Side-chain chemistry at an antibody interface with ribosomal protein L7A

The starting design was an antibody Fv modelled against the large subunit ribosomal protein L7A from Bacillales. All structures and binding effects described here were computed, not measured.

Target: MSYEKVAQANQSIIIGAKQVIKSIKHGDALEVVVAENAERRITDKVLKAANDYDVPITFVESMKKLGEASGIDVGAAAVAINK

Starting design: VH: EVQLVQSGAEVKKPGASVKVSCKASGYTFTDYWMHWVRQAPGQGLEWIGGILPDTGFPYYRRKFQGRVTMTADTSTSTVYMELSSLRSEDTAVYYCARIPFGLLKSGSENRYWGQGTLVTVSS VL: DVQVTQSPSSLSASVGDRVTITCRSSQSLLISLGRYALSWYLHKPGKAPQLLIYDASNRASGVPDRFSGSGSGTDFTLTISSLQPEDFATYYCLQQLTLPLTFGQGTKVEIK

Backbone model:
């Protein structure tokens, strides 16, 4: 569910807190994954959007591992898995 | 020693609101999610929502969205849950709990529950 | 939301019986290799829920050896190898991977 689900979702993912929030608000996000070690100011906005739009949210421990699961060379604070 | 101490039992009429407190001690209050769980008579355990005191942002189960408000006061290490527009079906024992969520930190068995607060909603 | 479904809803057994309770999740609860975000709780009226098993298979401190957890992915089992009189309670599984957190509906274990 954690990193593996992100890796398996490949073509259906949105990376980055700002884009994740946009996906949530447009009704495109099926679920959201957030790195627990990311800056709280950033993740708060994702959490609020997910709660407001009733989107399930999973926390994972590492921005680095989330980035790797998303297929990028840098860390990711948040990833959406789209419908 | 981690302790979660809840406020006392409440009796309310339908349509009223109730605010239950949960005072935490023995750990860094802002580092951990605090959850609220209830059990109505003859029913199972039901998660209501949770809050991370550091940020003050809650996450509520959809069923309670619009009726529940969770807040945290870091100066007193206390979390509050307020439930409005009470119905008889809201009669339950309400628990606060520190439960690991998502990524496990050291001591993944570390689960702490308040003693429970009986809320009775009756005409 | 991640759904977790327990089976059975209730059972009657005698002291000394082996009891098995299952919990099925609508999604994998895998955290990392060998670790799953599933807990088992014992709950008696008037008391806070008591943790029995965490991470699907790890027995919590002070919990008797007769309690064990197993399973992986989406399918999990709580086993009580020899039921004791104090084990008369309702048992719940809880998934802790995704908000909203979700409990199974519970399994009431009654002593004959």
């Amino acid at each position: 569910m954690s990193y593996e689900k992100v890796a398996q979702a490949n073509q259906s993912i949105i990376i980055g807190a700002k884009q994740v929030i946009k996906s949530i608000k447009h009704g495109d996000a099926l679920e959201v994954v957030v790195a627990e070690n990311a800056e709280r100011r950033i993740t708060d906005k994702v959490l609020k959007a997910a709660n407001d739009y009733d989107v399930p949210i999973t926390f994972v421990e590492s921005m680095k591992k989330l980035g790797e699961a998303s297929g990028i060379d840098v860390g990711a604070a948040a990833v959406a898995i789209n419908k | 020693e981690v302790q979660l101490v809840q406020s006392g039992a409440e009796v309310k009429k339908p349509g009223a609101s109730v605010k239950v407190s949960c005072k935490a001690s023995g750990y860094t209050f802002t580092d951990y999610w605090m959850h609220w769980v209830r059990q109505a008579p003859g029913q199972g355990l039901e998660w209501i929502g949770g809050i991370l005191p550091d940020t003050g942002f809650p996450y509520y189960r959809r069923k309670f969205q619009g009726r529940v408000t969770m807040t945290a006061d870091t100066s007193t290490s206390t979390v509050y849950m307020e439930l409005s527009s009470l119905r008889s079906e809201d009669t339950a024992v309400y628990y606060c709990a520190r439960i690991p969520f998502g990524l496990l930190k050291s001591g993944s068995e570390n689960r702490y529950w308040g003693q429970g607060t009986l809320v009775t909603v009756s005409s | 939301d991640v759904q977790v479904t327990q089976s059975p809803s209730s059972l009657s057994a005698s002291v000394g019986d082996r009891v098995t309770i299952t919990c099925r999740s609508s999604q994998s609860l895998l955290i990392s290799l060998g670790r799953y975000a599933l807990s088992w709780y014992l709950h008696k009226p008037g008391k806070a829920p008591q943790l029995l098993i965490y991470d699907a298979s790890n027995r919590a401190s002070g919990v008797p050896d007769r309690f064990s957890g197993s399973g992986s992915g989406t399918d999990f089992t709580l086993t009580i190898s020899s039921l004791q009189p104090e084990d008369f309670a309702t048992y719940y599984c809880l998934q802790q991977l995704t908000l909203p957190l979700t409990f199974g509906q519970g399994t009431k274990v009654e002593i004959k």

Binder residues carry H: for the heavy chain or L: for the light chain, and target residues have no prefix. Numbering is sequential along each chain.

CDR-H2 lay along a target helix. H:D54 formed a salt bridge with R40, H:T55 hydrogen-bonded to D44, and H:F57 and H:Y59 rested farther along the same surface. On the neighbouring strand, H:W33 and H:F101 touched F59, while CDR-L3 made hydrogen bonds through L:T98 to T58 and through the backbone of L:L99 to that of I57.

1. T to E at position H:55, with Y to S at H:59, gave a large predicted loss. The threonine had hydrogen-bonded to D44, while the tyrosine had covered A50, N51 and I57 and bonded to the V55 backbone. The mutant could not be placed reliably. Repulsion from D44 and loss of the ring were both plausible causes.

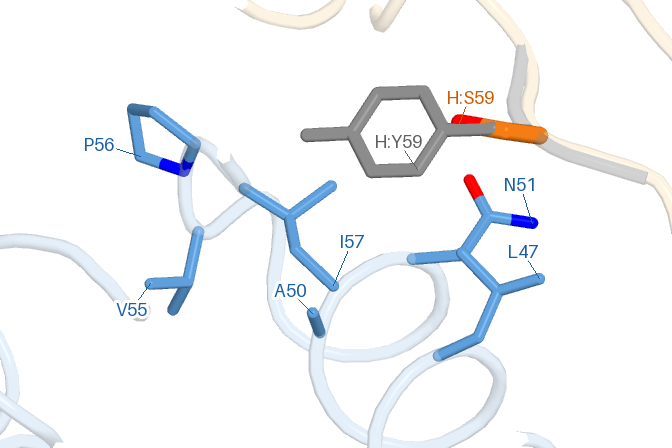
Y to S at H:59 near L47, N51, V55 and I57, overlaid on the earlier pose, with the old side chain gray, the new orange and target residues blue. In every panel, a dashed line is a polar contact in that particular model; only those that persist from model to model count as bonds in the text.

2. With L to R at position H:52, predicted affinity was much higher. Leucine had only grazed R40. Arginine formed salt bridges with E36 and D44, hydrogen-bonded to T43 and lay against R40 and F59. The acidic partners apparently outweighed the nearby positive charge of R40. H:L103 also gained a backbone hydrogen bond with F59. This mutant became the baseline, the design on which further substitutions were made and judged.

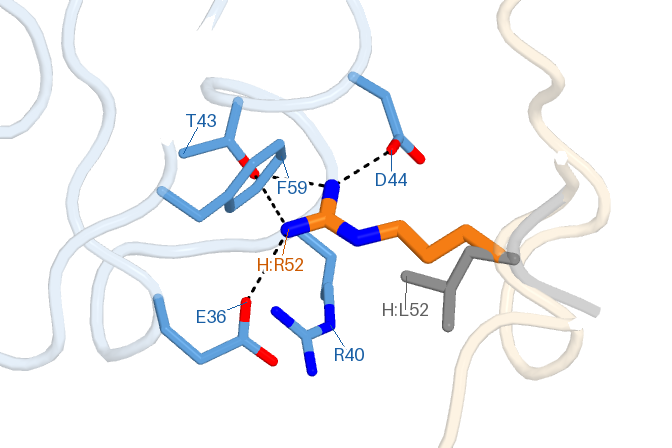
L to R at H:52 among E36, R40, T43, D44 and F59.

3. R to L at position H:52, with L to K at L:30, was predicted to be very harmful. The arginine's salt bridges disappeared, whereas either residue at L:30 touched M1. Together with mutant 2, this pointed to H:52 as the likely cause.

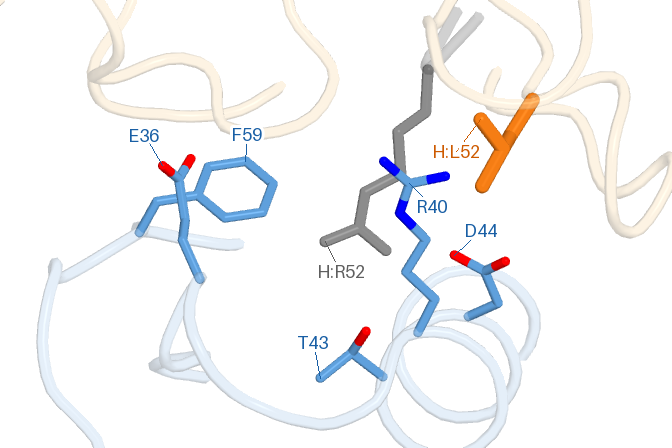
R to L at H:52 beside E36, R40 and D44.

4. F to V at position H:57 brought a predicted gain. The ring had rested on D44 and K48, while valine met D44 and L47. A compact hydrophobic group may have fitted better beside the target's leucine. Valine joined H:R52 in the baseline.

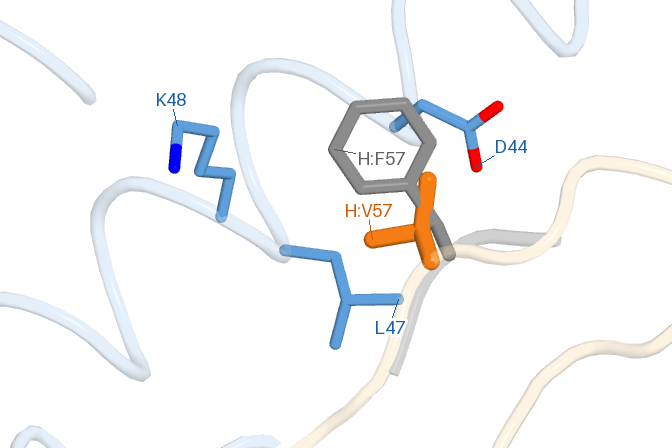
F to V at H:57 with D44, L47 and K48.

5. L to D at position H:103 left predicted affinity about the same. Aspartate preserved the contacts with Y3 and V60 and the backbone hydrogen bond with F59, a type of bond that needs no particular side chain.

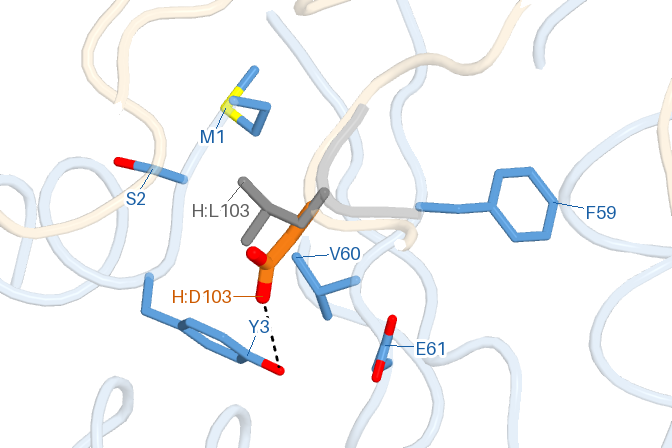
L to D at H:103 near Y3, F59 and V60.

6. Q to N at position L:96 was predicted to be harmless. Neither amide contacted the target consistently. Changes elsewhere may have balanced out, as H:P58 gained a backbone hydrogen bond while H:L103 and L:L97 lost theirs.

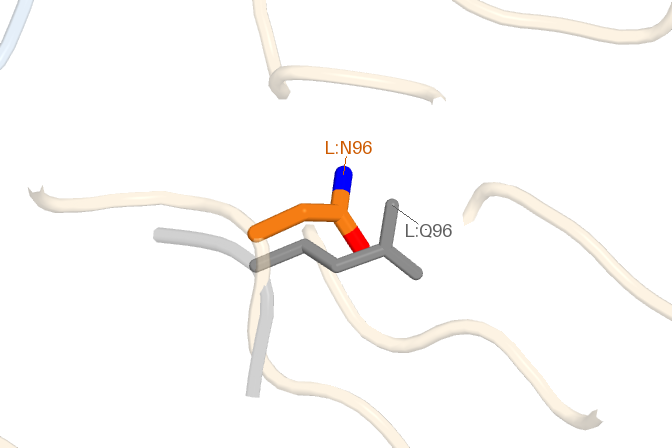
Q to N at L:96, with no target residue close enough to show.

7. For L to M at position L:97, predicted affinity hardly moved. Contact with M1 disappeared, but the backbone hydrogen bond to T58 survived, suggesting that touching M1 contributed little here.

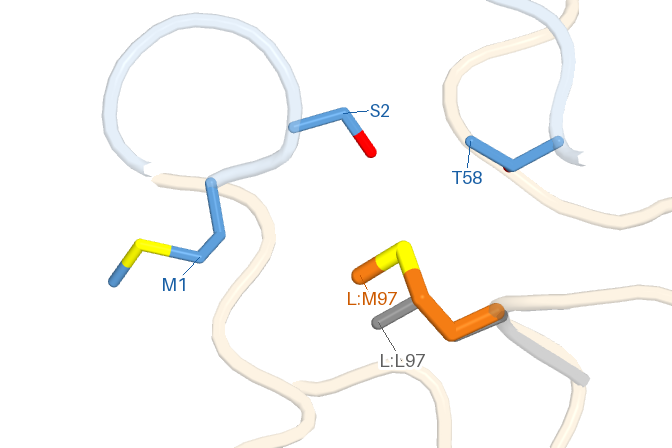
L to M at L:97 near M1, S2 and T58.

8. Y to I at position H:59, with L to M at H:103, lowered predicted affinity. Isoleucine still touched L47, N51 and I57, but lost A50 and the hydrogen bond to V55. The H:R52 salt bridge to E36 also disappeared. Methionine reproduced the leucine's contacts, so the tyrosine replacement seemed the likelier cause, although neither substitution was tested alone.

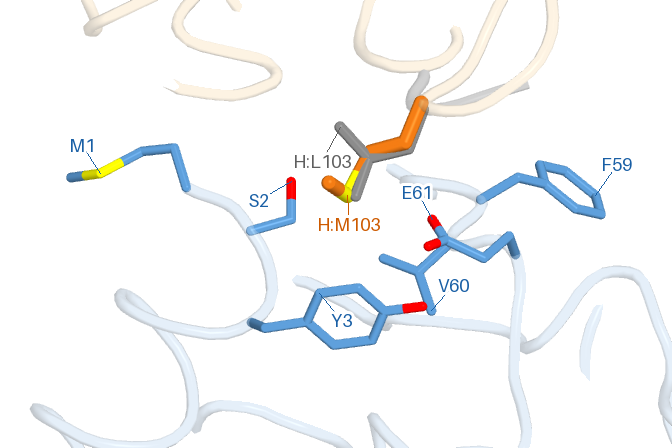
L to M at H:103 beside Y3, F59 and V60.

9. R to L at position H:52, this time alone, produced a predicted loss. Leucine touched only R40 and could offer neither charge to E36 and D44 nor a hydrogen bond to T43. H:W33 also lost contact with F59. Arginine thus still mattered with valine at H:57.

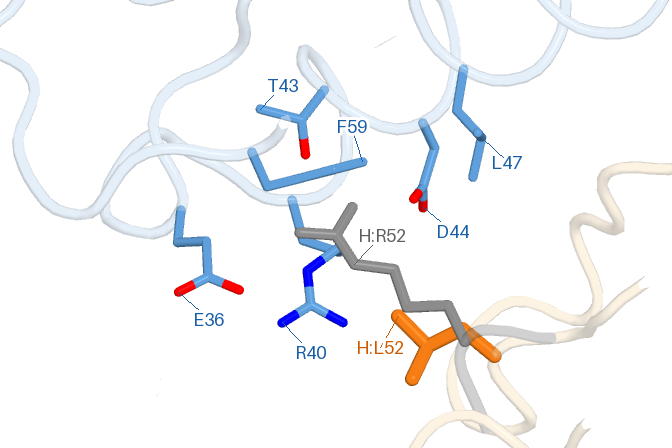
R to L at H:52 among E36, R40, T43, D44, L47 and F59.

10. D to E at position H:54 was predicted to be neutral. Both acids formed the salt bridge with R40, whose flexible side chain presumably accommodated either length.

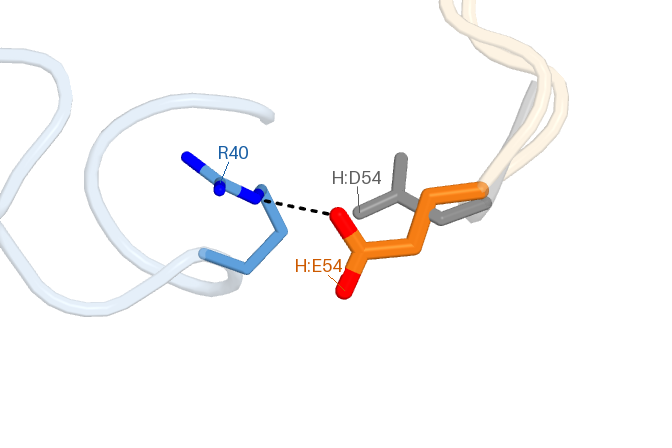
D to E at H:54 next to R40.

11. After R to E at position H:52, predicted affinity was much lower. Glutamate paired with R40, but gave up the bridges to E36 and D44 and put negative charge beside D44, which also lost its hydrogen bond with H:T55. In this patch of mixed charge, complementing the acids seemed to matter most.

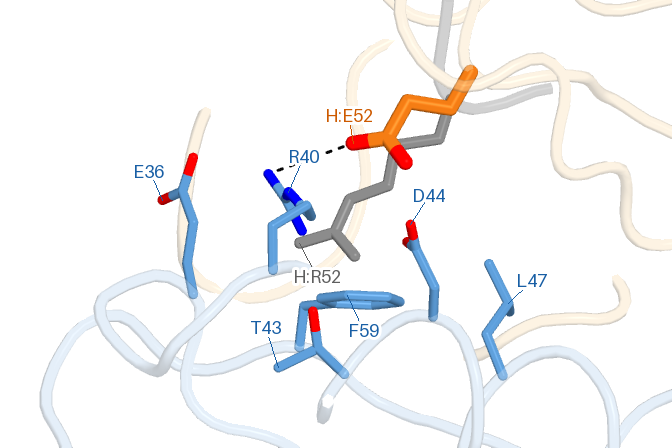
R to E at H:52 near E36, R40, T43 and D44.

12. L to K at position L:97 gave no clear predicted gain or loss. Like methionine, lysine left M1 and retained the backbone bond to T58, again suggesting a tolerant position.

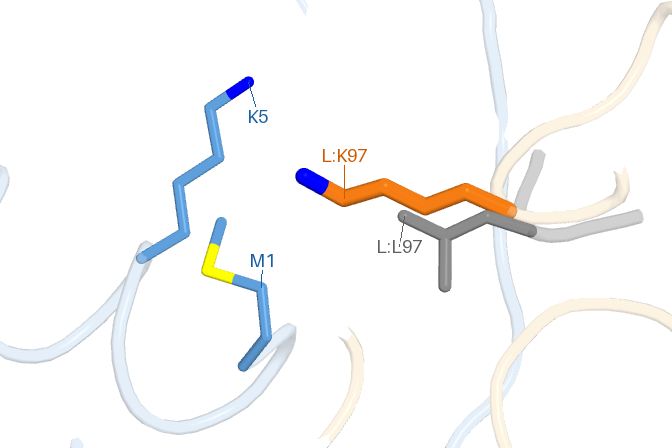
L to K at L:97 with M1 and K5.

13. V to T at position H:57, with Y to T at H:59, caused a large predicted loss. No dependable pose emerged, so the new contacts were unknown. A hydroxyl near L47 may have been unfavorable, and threonine was probably too short to reach V55 as tyrosine had. The two effects could not be separated.

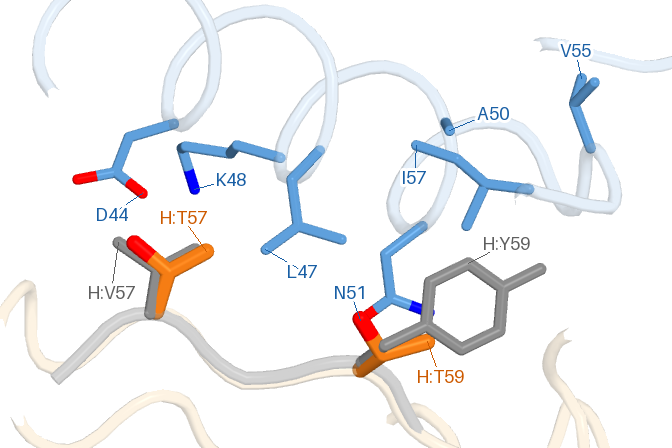
V to T at H:57 and Y to T at H:59, overlaid on the earlier pose near D44, L47, N51 and V55.

14. Y to H at position H:59, with G to R at H:102, was predicted to be strongly harmful. The mutant's placement was uncertain. Histidine may have failed to span the tyrosine's site, or arginine may have crowded T58 and F59, which glycine had only brushed.

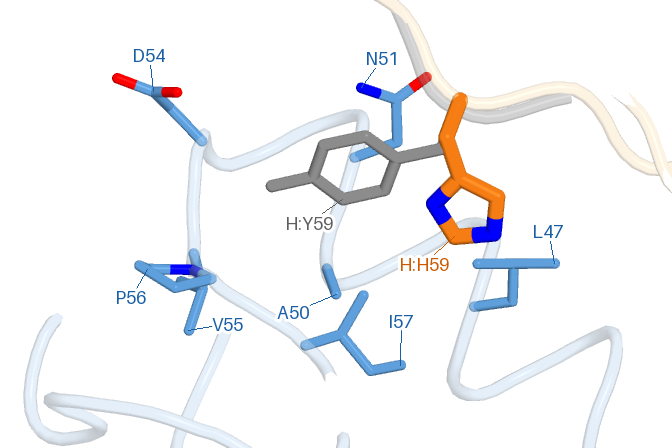
Y to H at H:59, superimposed on the earlier pose beside L47, N51, V55 and I57.

15. L to Y at position H:103 left predicted affinity essentially level. Tyrosine gave up Y3 and the backbone bond with F59 but spread across E36, F59, V60 and E61. The broader packing may have compensated.

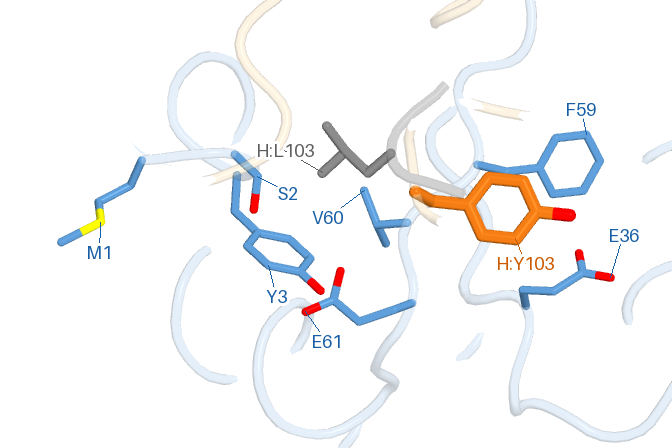
L to Y at H:103 among Y3, E36, F59, V60 and E61.

16. With D to P at position H:54 and Y to R at H:59, predicted affinity was far lower. There was no trustworthy pose to interpret. Proline removed the acid that had paired with R40 and may have strained the loop, while arginine brought charge to the tyrosine's largely nonpolar site. Either could have been responsible.

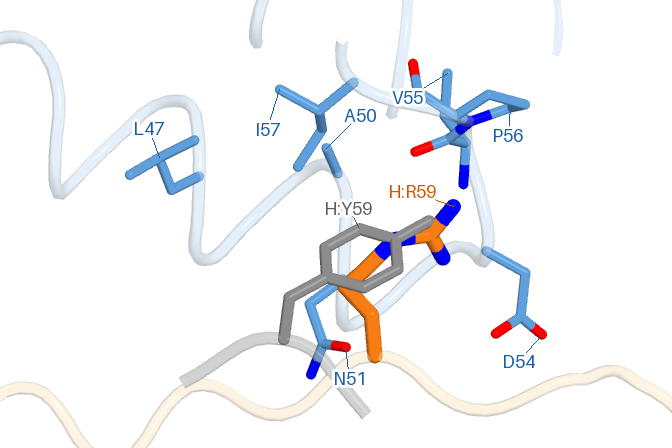
Y to R at H:59, placed on the earlier pose near L47, A50, V55 and I57.

17. L to D at position H:103, with L to G at L:33, was predicted to be helpful. Aspartate kept the backbone bond with F59 but now left Y3 and V60 to hydrogen-bond with S2. Elsewhere, L:L30 reached M1 and H:K105 met E61. Since aspartate alone had been neutral, the gain seemed to need the glycine, alone or in combination. Neither residue at L:33 held a lasting target contact, so its effect was perhaps on loop shape. Both substitutions entered the baseline.

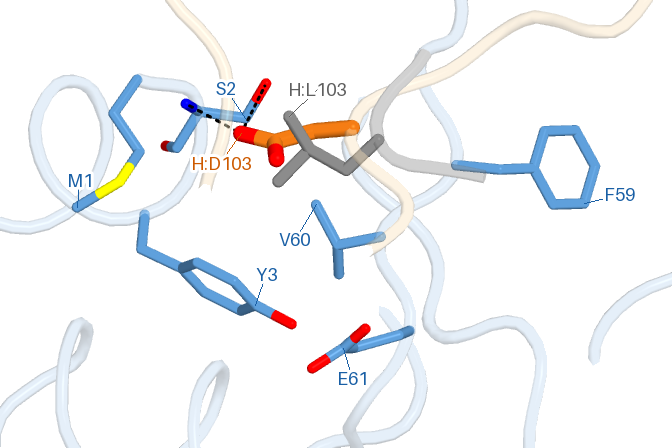
L to D at H:103 with S2, Y3, F59 and V60.

18. P to T at position H:58 made little difference to predicted affinity. Proline had skimmed L47 and N51, and threonine only skimmed N51. H:R52 lost its hydrogen bond to T43 at no evident cost. The baseline kept proline.

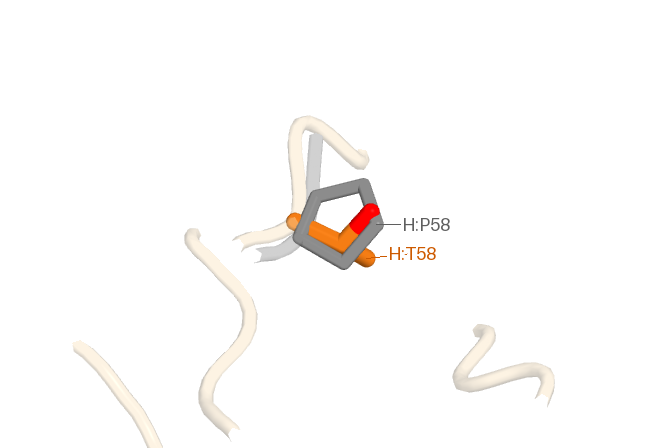
P to T at H:58, with no target residue near enough to draw.

Mutant 17 was the best design overall, carrying H:R52, H:V57, H:D103 and L:G33. Its interface was modelled with confidence, and its predicted affinity was much higher than that of the start.

Final design: VH: EVQLVQSGAEVKKPGASVKVSCKASGYTFTDYWMHWVRQAPGQGLEWIGGIRPDTGVPYYRRKFQGRVTMTADTSTSTVYMELSSLRSEDTAVYYCARIPFGDLKSGSENRYWGQGTLVTVSS VL: DVQVTQSPSSLSASVGDRVTITCRSSQSLLISGGRYALSWYLHKPGKAPQLLIYDASNRASGVPDRFSGSGSGTDFTLTISSLQPEDFATYYCLQQLTLPLTFGQGTKVEIK

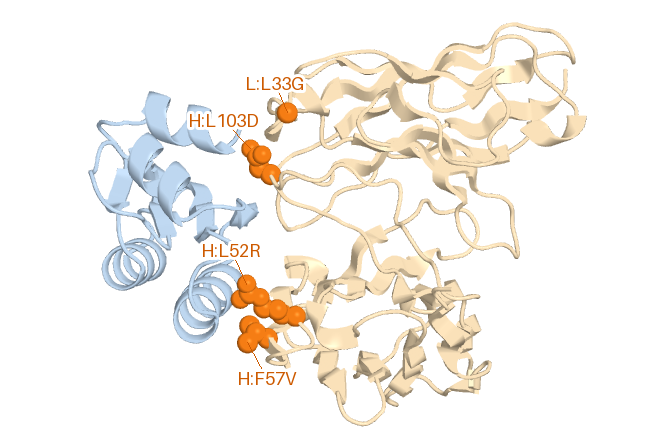
The final complex, with the target pale blue, the binder pale orange and side chains that differ from the start as orange spheres.

Against this target, the predictions depended most on CDR-H2. They favored arginine at H:52 to reach E36 and D44, and compact, nonpolar valine at H:57 against L47. Either acid served at H:54 opposite R40. They also supported keeping tyrosine at H:59, where it combined packing between helix and strand with a hydrogen bond to V55. Every mutant lacking it had lower predicted affinity, although each carried a second substitution.

Along the strand, H:103 and L:97 accepted varied side chains, and aspartate at H:103 was favored when paired with glycine at L:33. The predictions argued against leucine or an acid at H:52 and, less certainly, against small, aliphatic or basic replacements for H:Y59.